The chemical problem at this site is that oily side chains sit among charged and polar ones, on a surface built from helices, strands and loops. Covering nonpolar groups is generally favorable, but any polar group stripped of its water needs a new partner. The target is a PTS HPr component phosphorylation site protein from Oscillospiraceae, possibly a single domain of it, and the binder is an antibody Fv.

Target sequence: MVTEYTAYKIRFTTVKEVQQFIRLANMVGYTIDLKQSHYCVNASSIVGIFALDLENEVIMFVPTEHEKNAEEMFAEFIIK

Starting Fv: VH: EVQLVQSGAEVKKPGASVKVSCKASGYTFTSYLMHWVRQAPGQGLEWMGRIVIELDITNYAQKFQGRVTMTRDTSISTAYMELSRLRSDDTAVYYCARKRLQYWGQGTLVTVSS VL: QSVLTQPPSVSEAPRQRVTISCSGSSSDIDDVAVHWYQQLPGKAPKLLIYYNNRRPAGVSDRFSGSKSGTSASLAISGLQSEDEADYYCAAFLPYIVEKVFGGGTKLTVL

A model of the two together, with the target as the first chain:
């Protein structure tokens, strides 16, 4: 069975927001992936996240079964 | 008003080191990345690296790896770029910049001559 | 070789329109954002266009940007003598954590 993913555009304004995002990503019980260009990193990895261009938009992939939790937990980062 | 004020021009001999400072004001210094970019006379812009101020995480362009060190002192809102083992082709204007390179310092001319 | 290739110079008459190209040399540039900088003689660069086609506050709408695949363009309409400058495109390459500049284009208003 193929896991379905829901994509969200996210943005960070400050390094403090990035640190908060990482903390939340480590608190949820599911895997979050971030994609920018051809690159994909695990949202729980501080090394991985800072390899991205955090001054621009990033795509967050969440397992669809967790999308309601993700929309609540990550609301401040999601671009509507 | 965001300001990035850099240290003054320097003249160095080959083999020496230079440390350029960039004092920030008008924003929360630790909230943003700081980039360093240089420009040799009559040449284009060259990205040297960046520092995540809050976390002291640095990434350097491959060309400068092993010769450049980027640091900061958060108590005085100042970033530093140090370039070692200088050679004549390091003669350039060195800039600090932040926020997707929207805000730039005034530049620091470093001349390397025998 | 530069990852981003720009013509070394372009020229056009006052009040006309000019386009400056910026071409990526690999598919890595394909879906990254391209930014444009204006550098007047003796001045620090100024951000002109970010994220392909967005203008910061204070930048004239005579400046516009576009991107298609590995190619980006800066267009300047209503050319003025004050537009004589060097223009650089730039992109951030994720993972290797490098920002790259094109070689620059010198604009002359004839």
């Amino acid at each position: 069975m193929v896991t379905e993913y829901t994509a969200y555009k996210i943005r960070f304004t400050t390094v403090k927001e990035v640190q908060q995002f990482i903390r939340l990503a480590n608190m949820v019980g599911y895997t979050i992936d971030l994609k920018q260009s051809h690159y994909c990193v695990n949202a729980s990895s501080i090394v991985g996240i800072f390899a991205l261009d955090l001054e621009n938009e990033v795509i967050m992939f969440v397992p669809t079964e967790h999308e309601k939790n993700a929309e609540e937990m990550f609301a401040e980062f999601i671009i509507k | 008003e965001v300001q990035l004020v850099q240290s003054g021009a320097e003249v160095k001999k080959p083999g020496a080191s230079v440390k350029v400072s960039c004092k920030a004001s008008g924003y929360t210094f630790t909230s943003y990345l700081m980039h360093w970019v240089r420009q040799a006379p009559g040449q284009g812009l060259e990205w040297m690296g960046r520092i995540v101020i809050e976390l002291d995480i640095t990434n350097y362009a491959q060309k400068f790896q092993g010769r450049v060190t980027m640091t900061r002192d958060t108590s005085i809102s100042t970033a530093y770029m140090e370039l070692s083992r200088l050679r004549s082709d390091d003669t350039a204007v060195y800039y600090c910049a932040r926020k997707r390179l929207q805000y730039w310092g005034q530049g620091t001319l470093v001349t390397v001559s025998s | 070789q530069s990852v981003l290739t720009q013509p070394p110079s372009v020229s056009e008459a006052p009040r006309q329109r000019v386009t400056i190209s910026c071409s990526g040399s690999s598919s890595d540039i394909d879906d990254v954002a391209v930014h444009w900088y204006q550098q007047l003689p003796g001045k620090a660069p100024k951000l002109l266009i970010y994220y392909n086609n967005r203008r910061p506050a204070g930048v004239s709408d005579r400046f516009s940007g576009s991107k298609s695949g590995t190619s980006a363009s800066l267009a300047i309409s209503g050319l003025q003598s004050e537009d004589e400058a060097d223009y650089y495109c730039a992109a951030f390459l994720p993972y290797i954590v490098e920002k790259v500049f094109g070689g620059g284009t010198k604009l002359t208003v004839l």

Every structure and every effect on binding described here comes from computation, with no experiment behind it. HC and LC mark the binder's heavy and light chains, each numbered sequentially. Each variant is made from, and compared with, the best design so far, called the incumbent.

## Variant 1

With HC V52I, LC A33P and LC P94A, computed binding goes down. These replacements add a methylene in CDR-H2, put a proline into CDR-L1 and take one out of CDR-L3. Neither the starting Fv nor this variant can be placed reliably on the target, so there are no contacts to explain the loss. The start remains the incumbent.

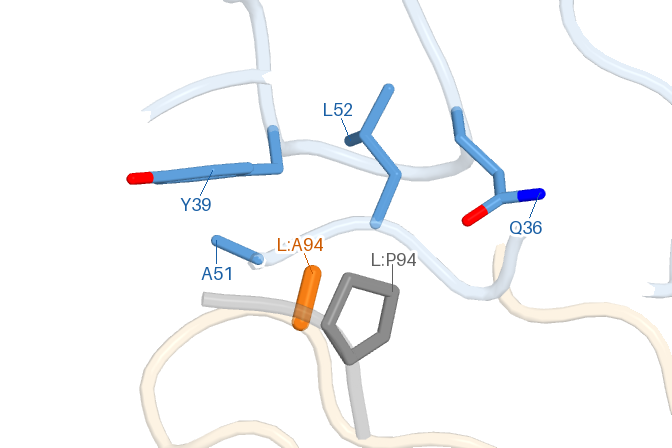
LC P94A near target Q36, Y39, A51 and L52, with the old side chain in gray, the new one in orange and target residues in blue. In every panel, a dashed line is a polar contact in that particular model; the description keeps to bonds found in a majority of the models.

## Variant 2

HC S31K, HC R100Y and LC S27R together lower computed binding. CDR-H1 and CDR-L1 each gain a positive charge, while CDR-H3 trades one for an aromatic ring. The binding geometry is still uncertain, so blaming electrostatics would be a guess. Nothing is kept.

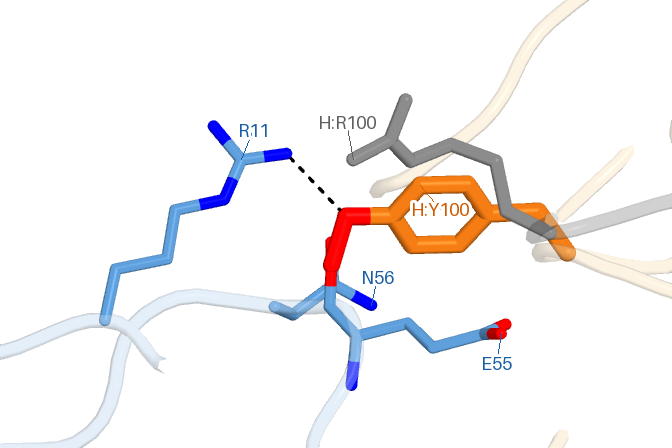
HC R100Y with target R11, E55 and N56.

## Variant 3

The replacements are HC S31L, HC L55F and LC A33G, and computed binding falls. The first two add hydrophobic bulk to CDR-H1 and CDR-H2, and glycine allows CDR-L1 more freedom. Nonpolar surface helps only if it meets a complementary patch, and no dependable model shows that happening. The incumbent stays.

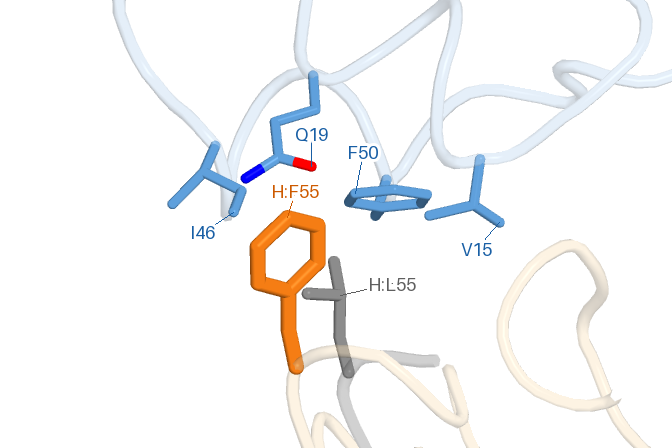
HC L55F beside target V15, Q19, I46 and F50.

## Variant 4

Combining HC Y32D, LC S27D and LC F92N sends computed binding down. This set adds negative charge to CDR-H1 and CDR-L1 and removes aromatic rings from CDR-H1 and CDR-L3. The Fv again has no settled orientation, leaving the cause open, and the set is discarded.

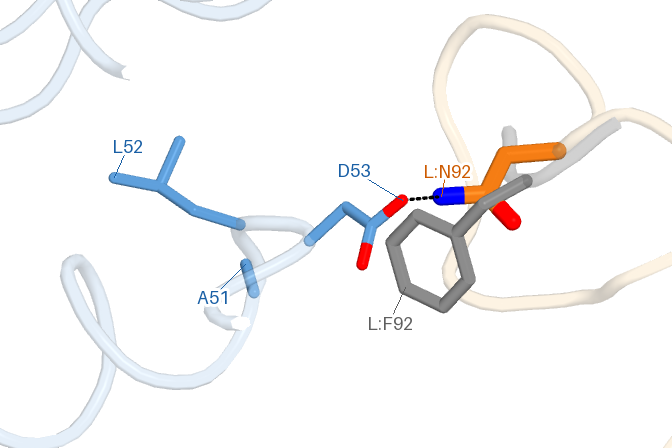
LC F92N alongside target A51, L52 and D53.

## Variant 5

After LC Y95V and LC V97N, both in CDR-L3, computed binding drops. A large aromatic becomes a small branched side chain, and a nearby hydrophobe becomes an amide. Without a trustworthy complex, neither can be tied to a lost interaction. The starting sequence is retained.

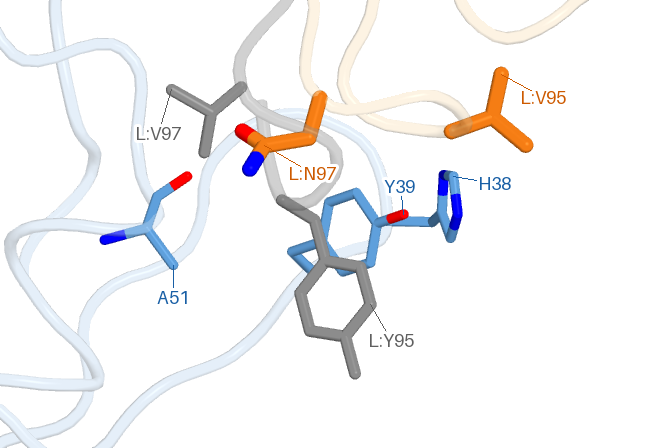
LC Y95V and LC V97N near target H38, Y39 and A51, with the old binder superimposed on the new pose.

## Variant 6

This variant carries HC S31G, HC V52I and LC P94A, and its computed binding goes down. It repeats two replacements from variant 1, now with a glycine in CDR-H1. Adding glycine and removing proline could make the loops costlier to order, but there is no reliable structure to check that against. None is carried forward.

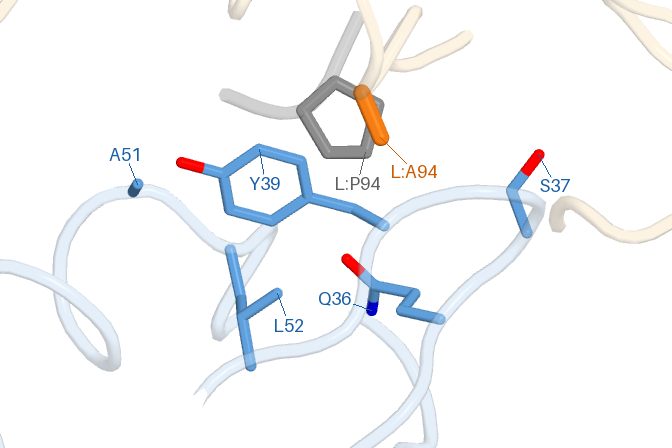
LC P94A with target Q36, S37, Y39, A51 and L52.

## Variant 7

With HC S31D, HC H35Y and HC E54L, computed binding goes up sharply. A well-defined complex now appears. In CDR-H1, HC D31 rests against target T14 and forms a main-chain hydrogen bond with the backbone of target V15, while HC Y35 contacts and hydrogen bonds to target E55. In CDR-H2, HC L54 lies against the helical target V15.

Leucine is a plausible improvement on glutamate beside a valine, since it avoids burying a charge, and tyrosine offers a far-reaching donor to an acidic residue. The individual contributions cannot be separated, though. All three enter the new incumbent.

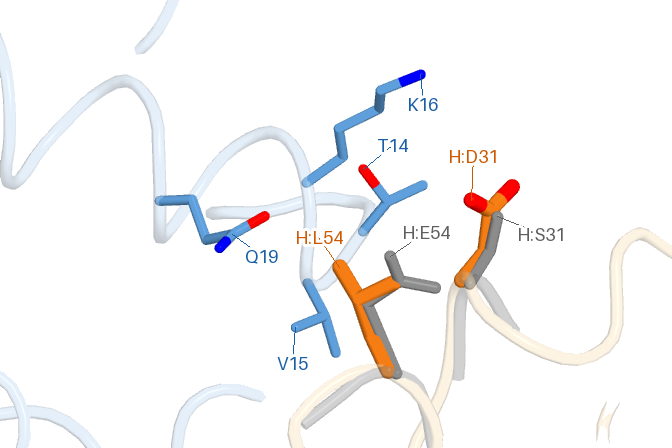
HC S31D and HC E54L beside target T14, V15, K16 and Q19.

## Variant 8

Pairing HC R50K with HC L54F in CDR-H2 brings computed binding down steeply. In the incumbent, HC R50 hydrogen bonds to the backbone of target F50 and HC L54 meets target V15. The variant loses its defined placement. Lysine may lack the reach and geometry of arginine, or the rigid phenyl ring may fit poorly where leucine sits. Both replacements are rejected.

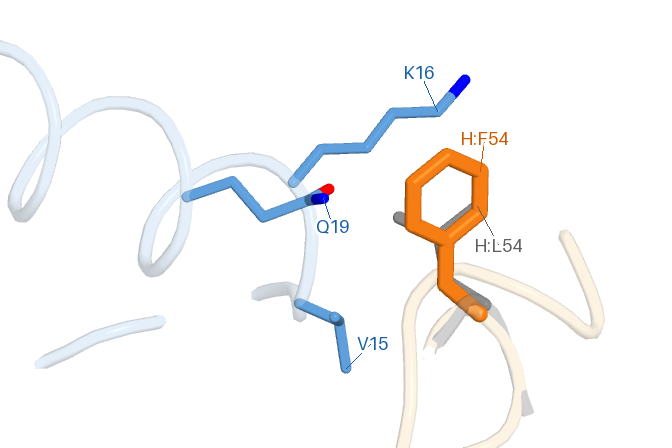
HC L54F near target V15, K16 and Q19.

## Variant 9

LC P94Q and LC Y95M produce a large fall in computed binding. Both original CDR-L3 residues lean on target Y39, a strand residue, and the LC Y95 backbone hydrogen bonds to that of target A51. No convincing complex survives the change. One reading is that proline holds the loop in a shape that presents its neighbor's backbone, which flexible glutamine would do less well. The incumbent is unchanged.

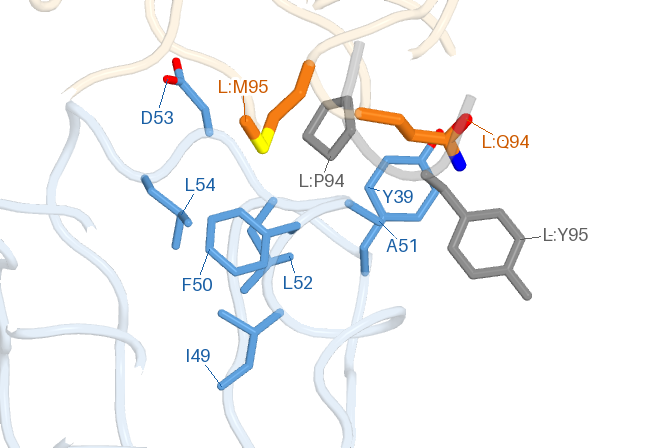
LC Y95M and LC P94Q overlaid on the earlier design's pose, near target Y39, F50, A51 and L52.

## Variant 10

On making HC T30N and HC D31S in CDR-H1, computed binding goes down a long way. HC T30 only grazes target V15, whereas HC D31 has the target T14 contact and the backbone bond to target V15. Afterward the placement is uncertain. Serine could make the same backbone bond, so any advantage of aspartate presumably lies in its side chain or its effect on loop shape. HC T30N may also contribute, and neither is kept.

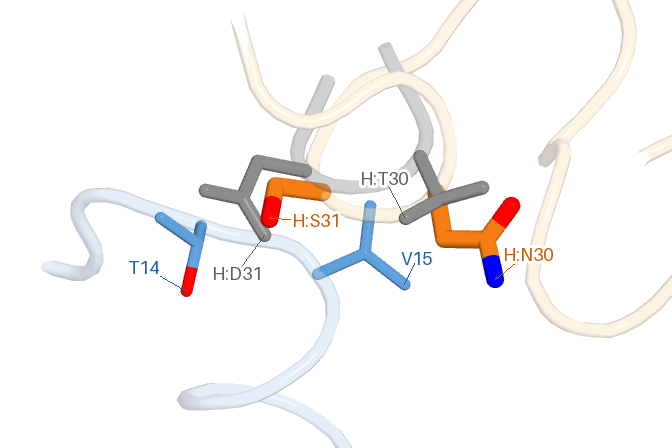
HC D31S and HC T30N with target T14 and V15.

## Variant 11

Here HC L33K, HC L55P and LC Y95S come together, and computed binding drops heavily. In the incumbent, HC L33 brushes target V15, HC L55 nestles against target V15, Q19 and F50, and LC Y95 covers target Y39. The variant has no clear binding mode. A charge near a nonpolar patch, a proline constraining CDR-H2 and lost bulk in CDR-L3 are all reasonable suspects. The incumbent holds.

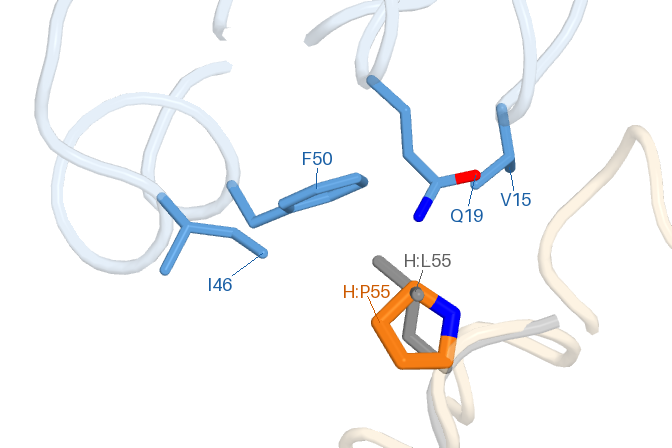
HC L55P superimposed on the earlier design's pose, with target V15, Q19, I46 and F50.

## Variant 12

HC Y35H, HC V52I and LC Y95S take computed binding far down. The original residues engage separate parts of the target: E55 for HC Y35, V15 and F50 for HC V52, and Y39 and A51 for LC Y95. Once they change, the complex is no longer predicted with confidence. Histidine may be too short to reach its partner, and serine too small to cover an aromatic ring. The set is dropped.

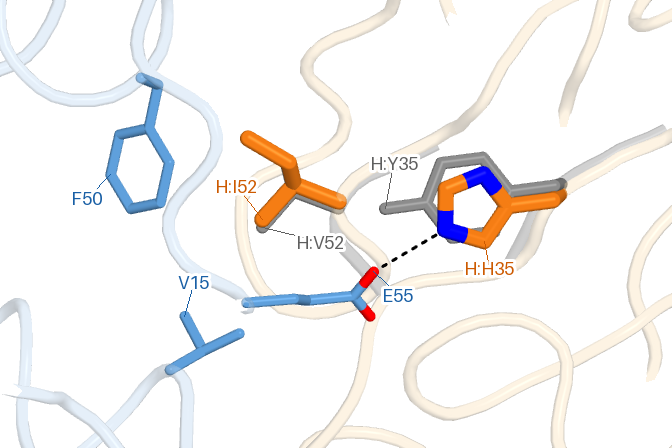
HC V52I and HC Y35H near target V15, F50 and E55.

## Variant 13

With HC R100H and LC Y95I, computed binding goes up. In CDR-H3, histidine keeps arginine's packing and main-chain hydrogen bond to target E55, but its side chain bonds to the glutamate's side chain instead of its backbone. LC I95 preserves both the target Y39 contact and the backbone bond to target A51, so neither requires an aromatic ring here.

Elsewhere, LC Y51 in CDR-L2 gains packing and a hydrogen bond with target D53, suggesting that part of the benefit is indirect. Both replacements join the incumbent.

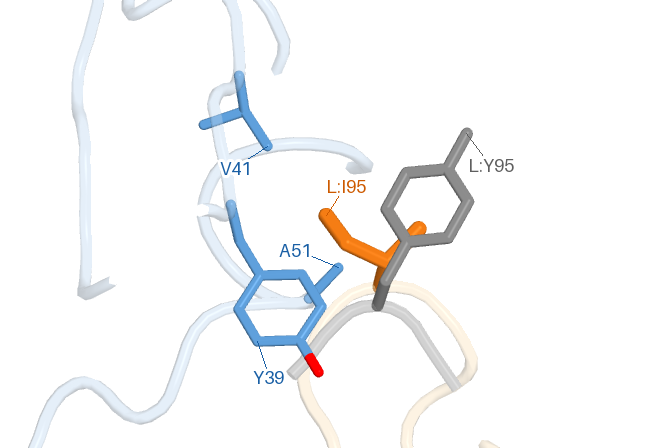
LC Y95I beside target Y39, V41 and A51.

## Variant 14

Introducing LC A33P and LC L93I raises computed binding. Neither old residue touches the target consistently. Now LC P33 just reaches target N56, and LC I93 skims target Y39. Such light contacts hardly explain the gain, although proline and a beta-branched side chain might steady CDR-L1 and CDR-L3. LC A33P also appears in the losing variant 1, so a group's result need not apply to each member. This variant becomes the incumbent.

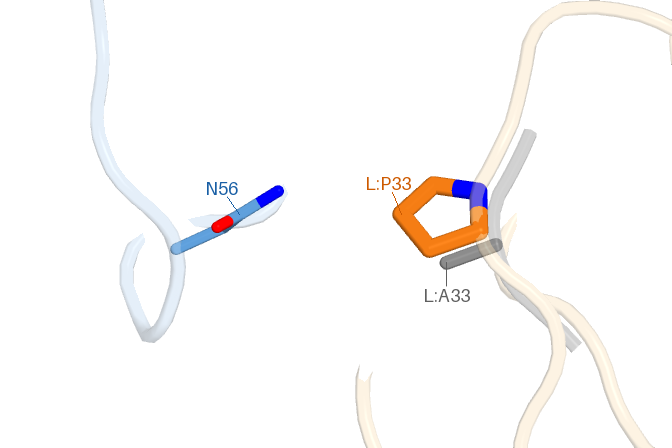
LC A33P with target N56.

## Variant 15

HC H100R, LC P94A and LC I95Y drive computed binding sharply down. HC R100 still engages target E55, and HC Y35 regains a hydrogen bond to it that has lapsed in the incumbent. The losses are on the light chain. LC A94 keeps target Y39 but loses proline's contact with target L52, and LC Y95 lies against target Y39 without the backbone bond to target A51.

Hydrogen bonds also vanish between LC D31 and target H38, and from LC Y51 to target D53 and the target N56 backbone. Since tyrosine makes the A51 bond in earlier designs containing LC P94, losing the proline may unseat the loop, though this is not tested alone. Nothing carries forward.

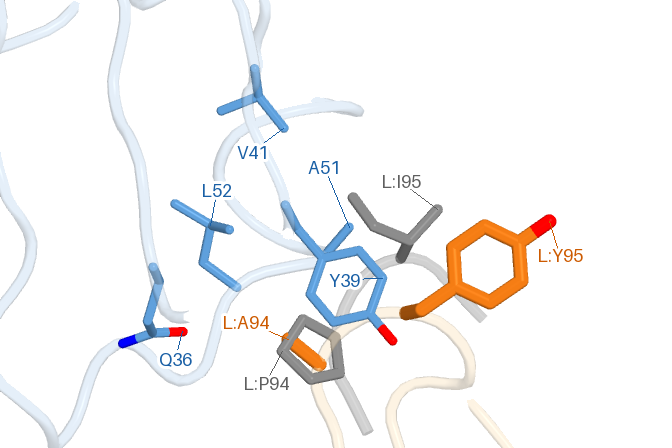
LC P94A and LC I95Y near target Q36, Y39, V41, A51 and L52.

## Variant 16

For HC V52I plus HC L55Q, both in CDR-H2, computed binding goes up. HC I52 sits against target V15 and F50, as valine does. HC Q55 retains leucine's contacts with target V15, Q19 and F50 while adding hydrogen bonds to target Q19 and the target V15 backbone. Glutamine seems suited to this boundary, where its methylenes can pack and its amide finds partners.

HC I57 also shifts from target I46 to F50, HC Y35 recovers its bond to target E55, and LC R54 forms a salt bridge with target E57. The gain may draw on any of these changes, and both replacements are kept.

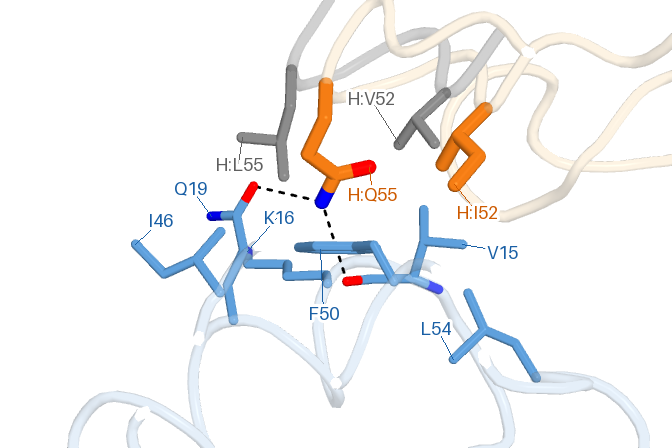
HC L55Q and HC V52I with target V15, K16, Q19, I46, F50 and L54.

## What the predictions favor

Variant 16 is the best design overall, with computed binding far above the start and a confidently modelled interface. It carries HC S31D, H35Y, V52I, E54L, L55Q and R100H, along with LC A33P, L93I and Y95I.

Final Fv: VH: EVQLVQSGAEVKKPGASVKVSCKASGYTFTDYLMYWVRQAPGQGLEWMGRIIILQDITNYAQKFQGRVTMTRDTSISTAYMELSRLRSDDTAVYYCARKHLQYWGQGTLVTVSS VL: QSVLTQPPSVSEAPRQRVTISCSGSSSDIDDVPVHWYQQLPGKAPKLLIYYNNRRPAGVSDRFSGSKSGTSASLAISGLQSEDEADYYCAAFIPIIVEKVFGGGTKLTVL

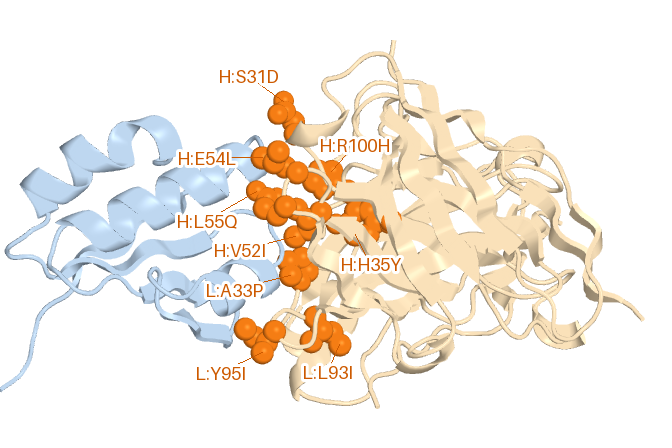
The whole final complex, with the target in pale blue, the binder in pale orange and side chains that differ from the start as orange spheres.

At the helical patch around target V15 and F50, the predictions favor aliphatic side chains at HC 52, 54 and 57, bordered by hydrogen bonding from HC D31, R50 and Q55. The acidic target loop from D53 to E57 suits donors and a positive charge, supplied by HC Y35, the HC H100 backbone, LC Y51 and LC R54. That arginine also lies near target R11, a possible source of repulsion.

Around target Y39, A51 and L52, the favored CDR-L3 is nonpolar, with LC F92, P94, I95 and V97, and pairs its backbone with target A51. LC D28 and D31 add hydrogen bonds along target S37 to Y39.

The predictions argue against removing LC P94, shrinking LC 95 to serine, or returning HC 31 and 35 to their starting residues. They also disfavor the sets that put lysine at HC 33 or 50, phenylalanine at HC 54 or 55, or proline at HC 55. Every variant changes several residues, so these preferences are inferences. Taken together, they point to snug nonpolar packing over the target's hydrophobic patches, with polar groups placed where they can find a partner.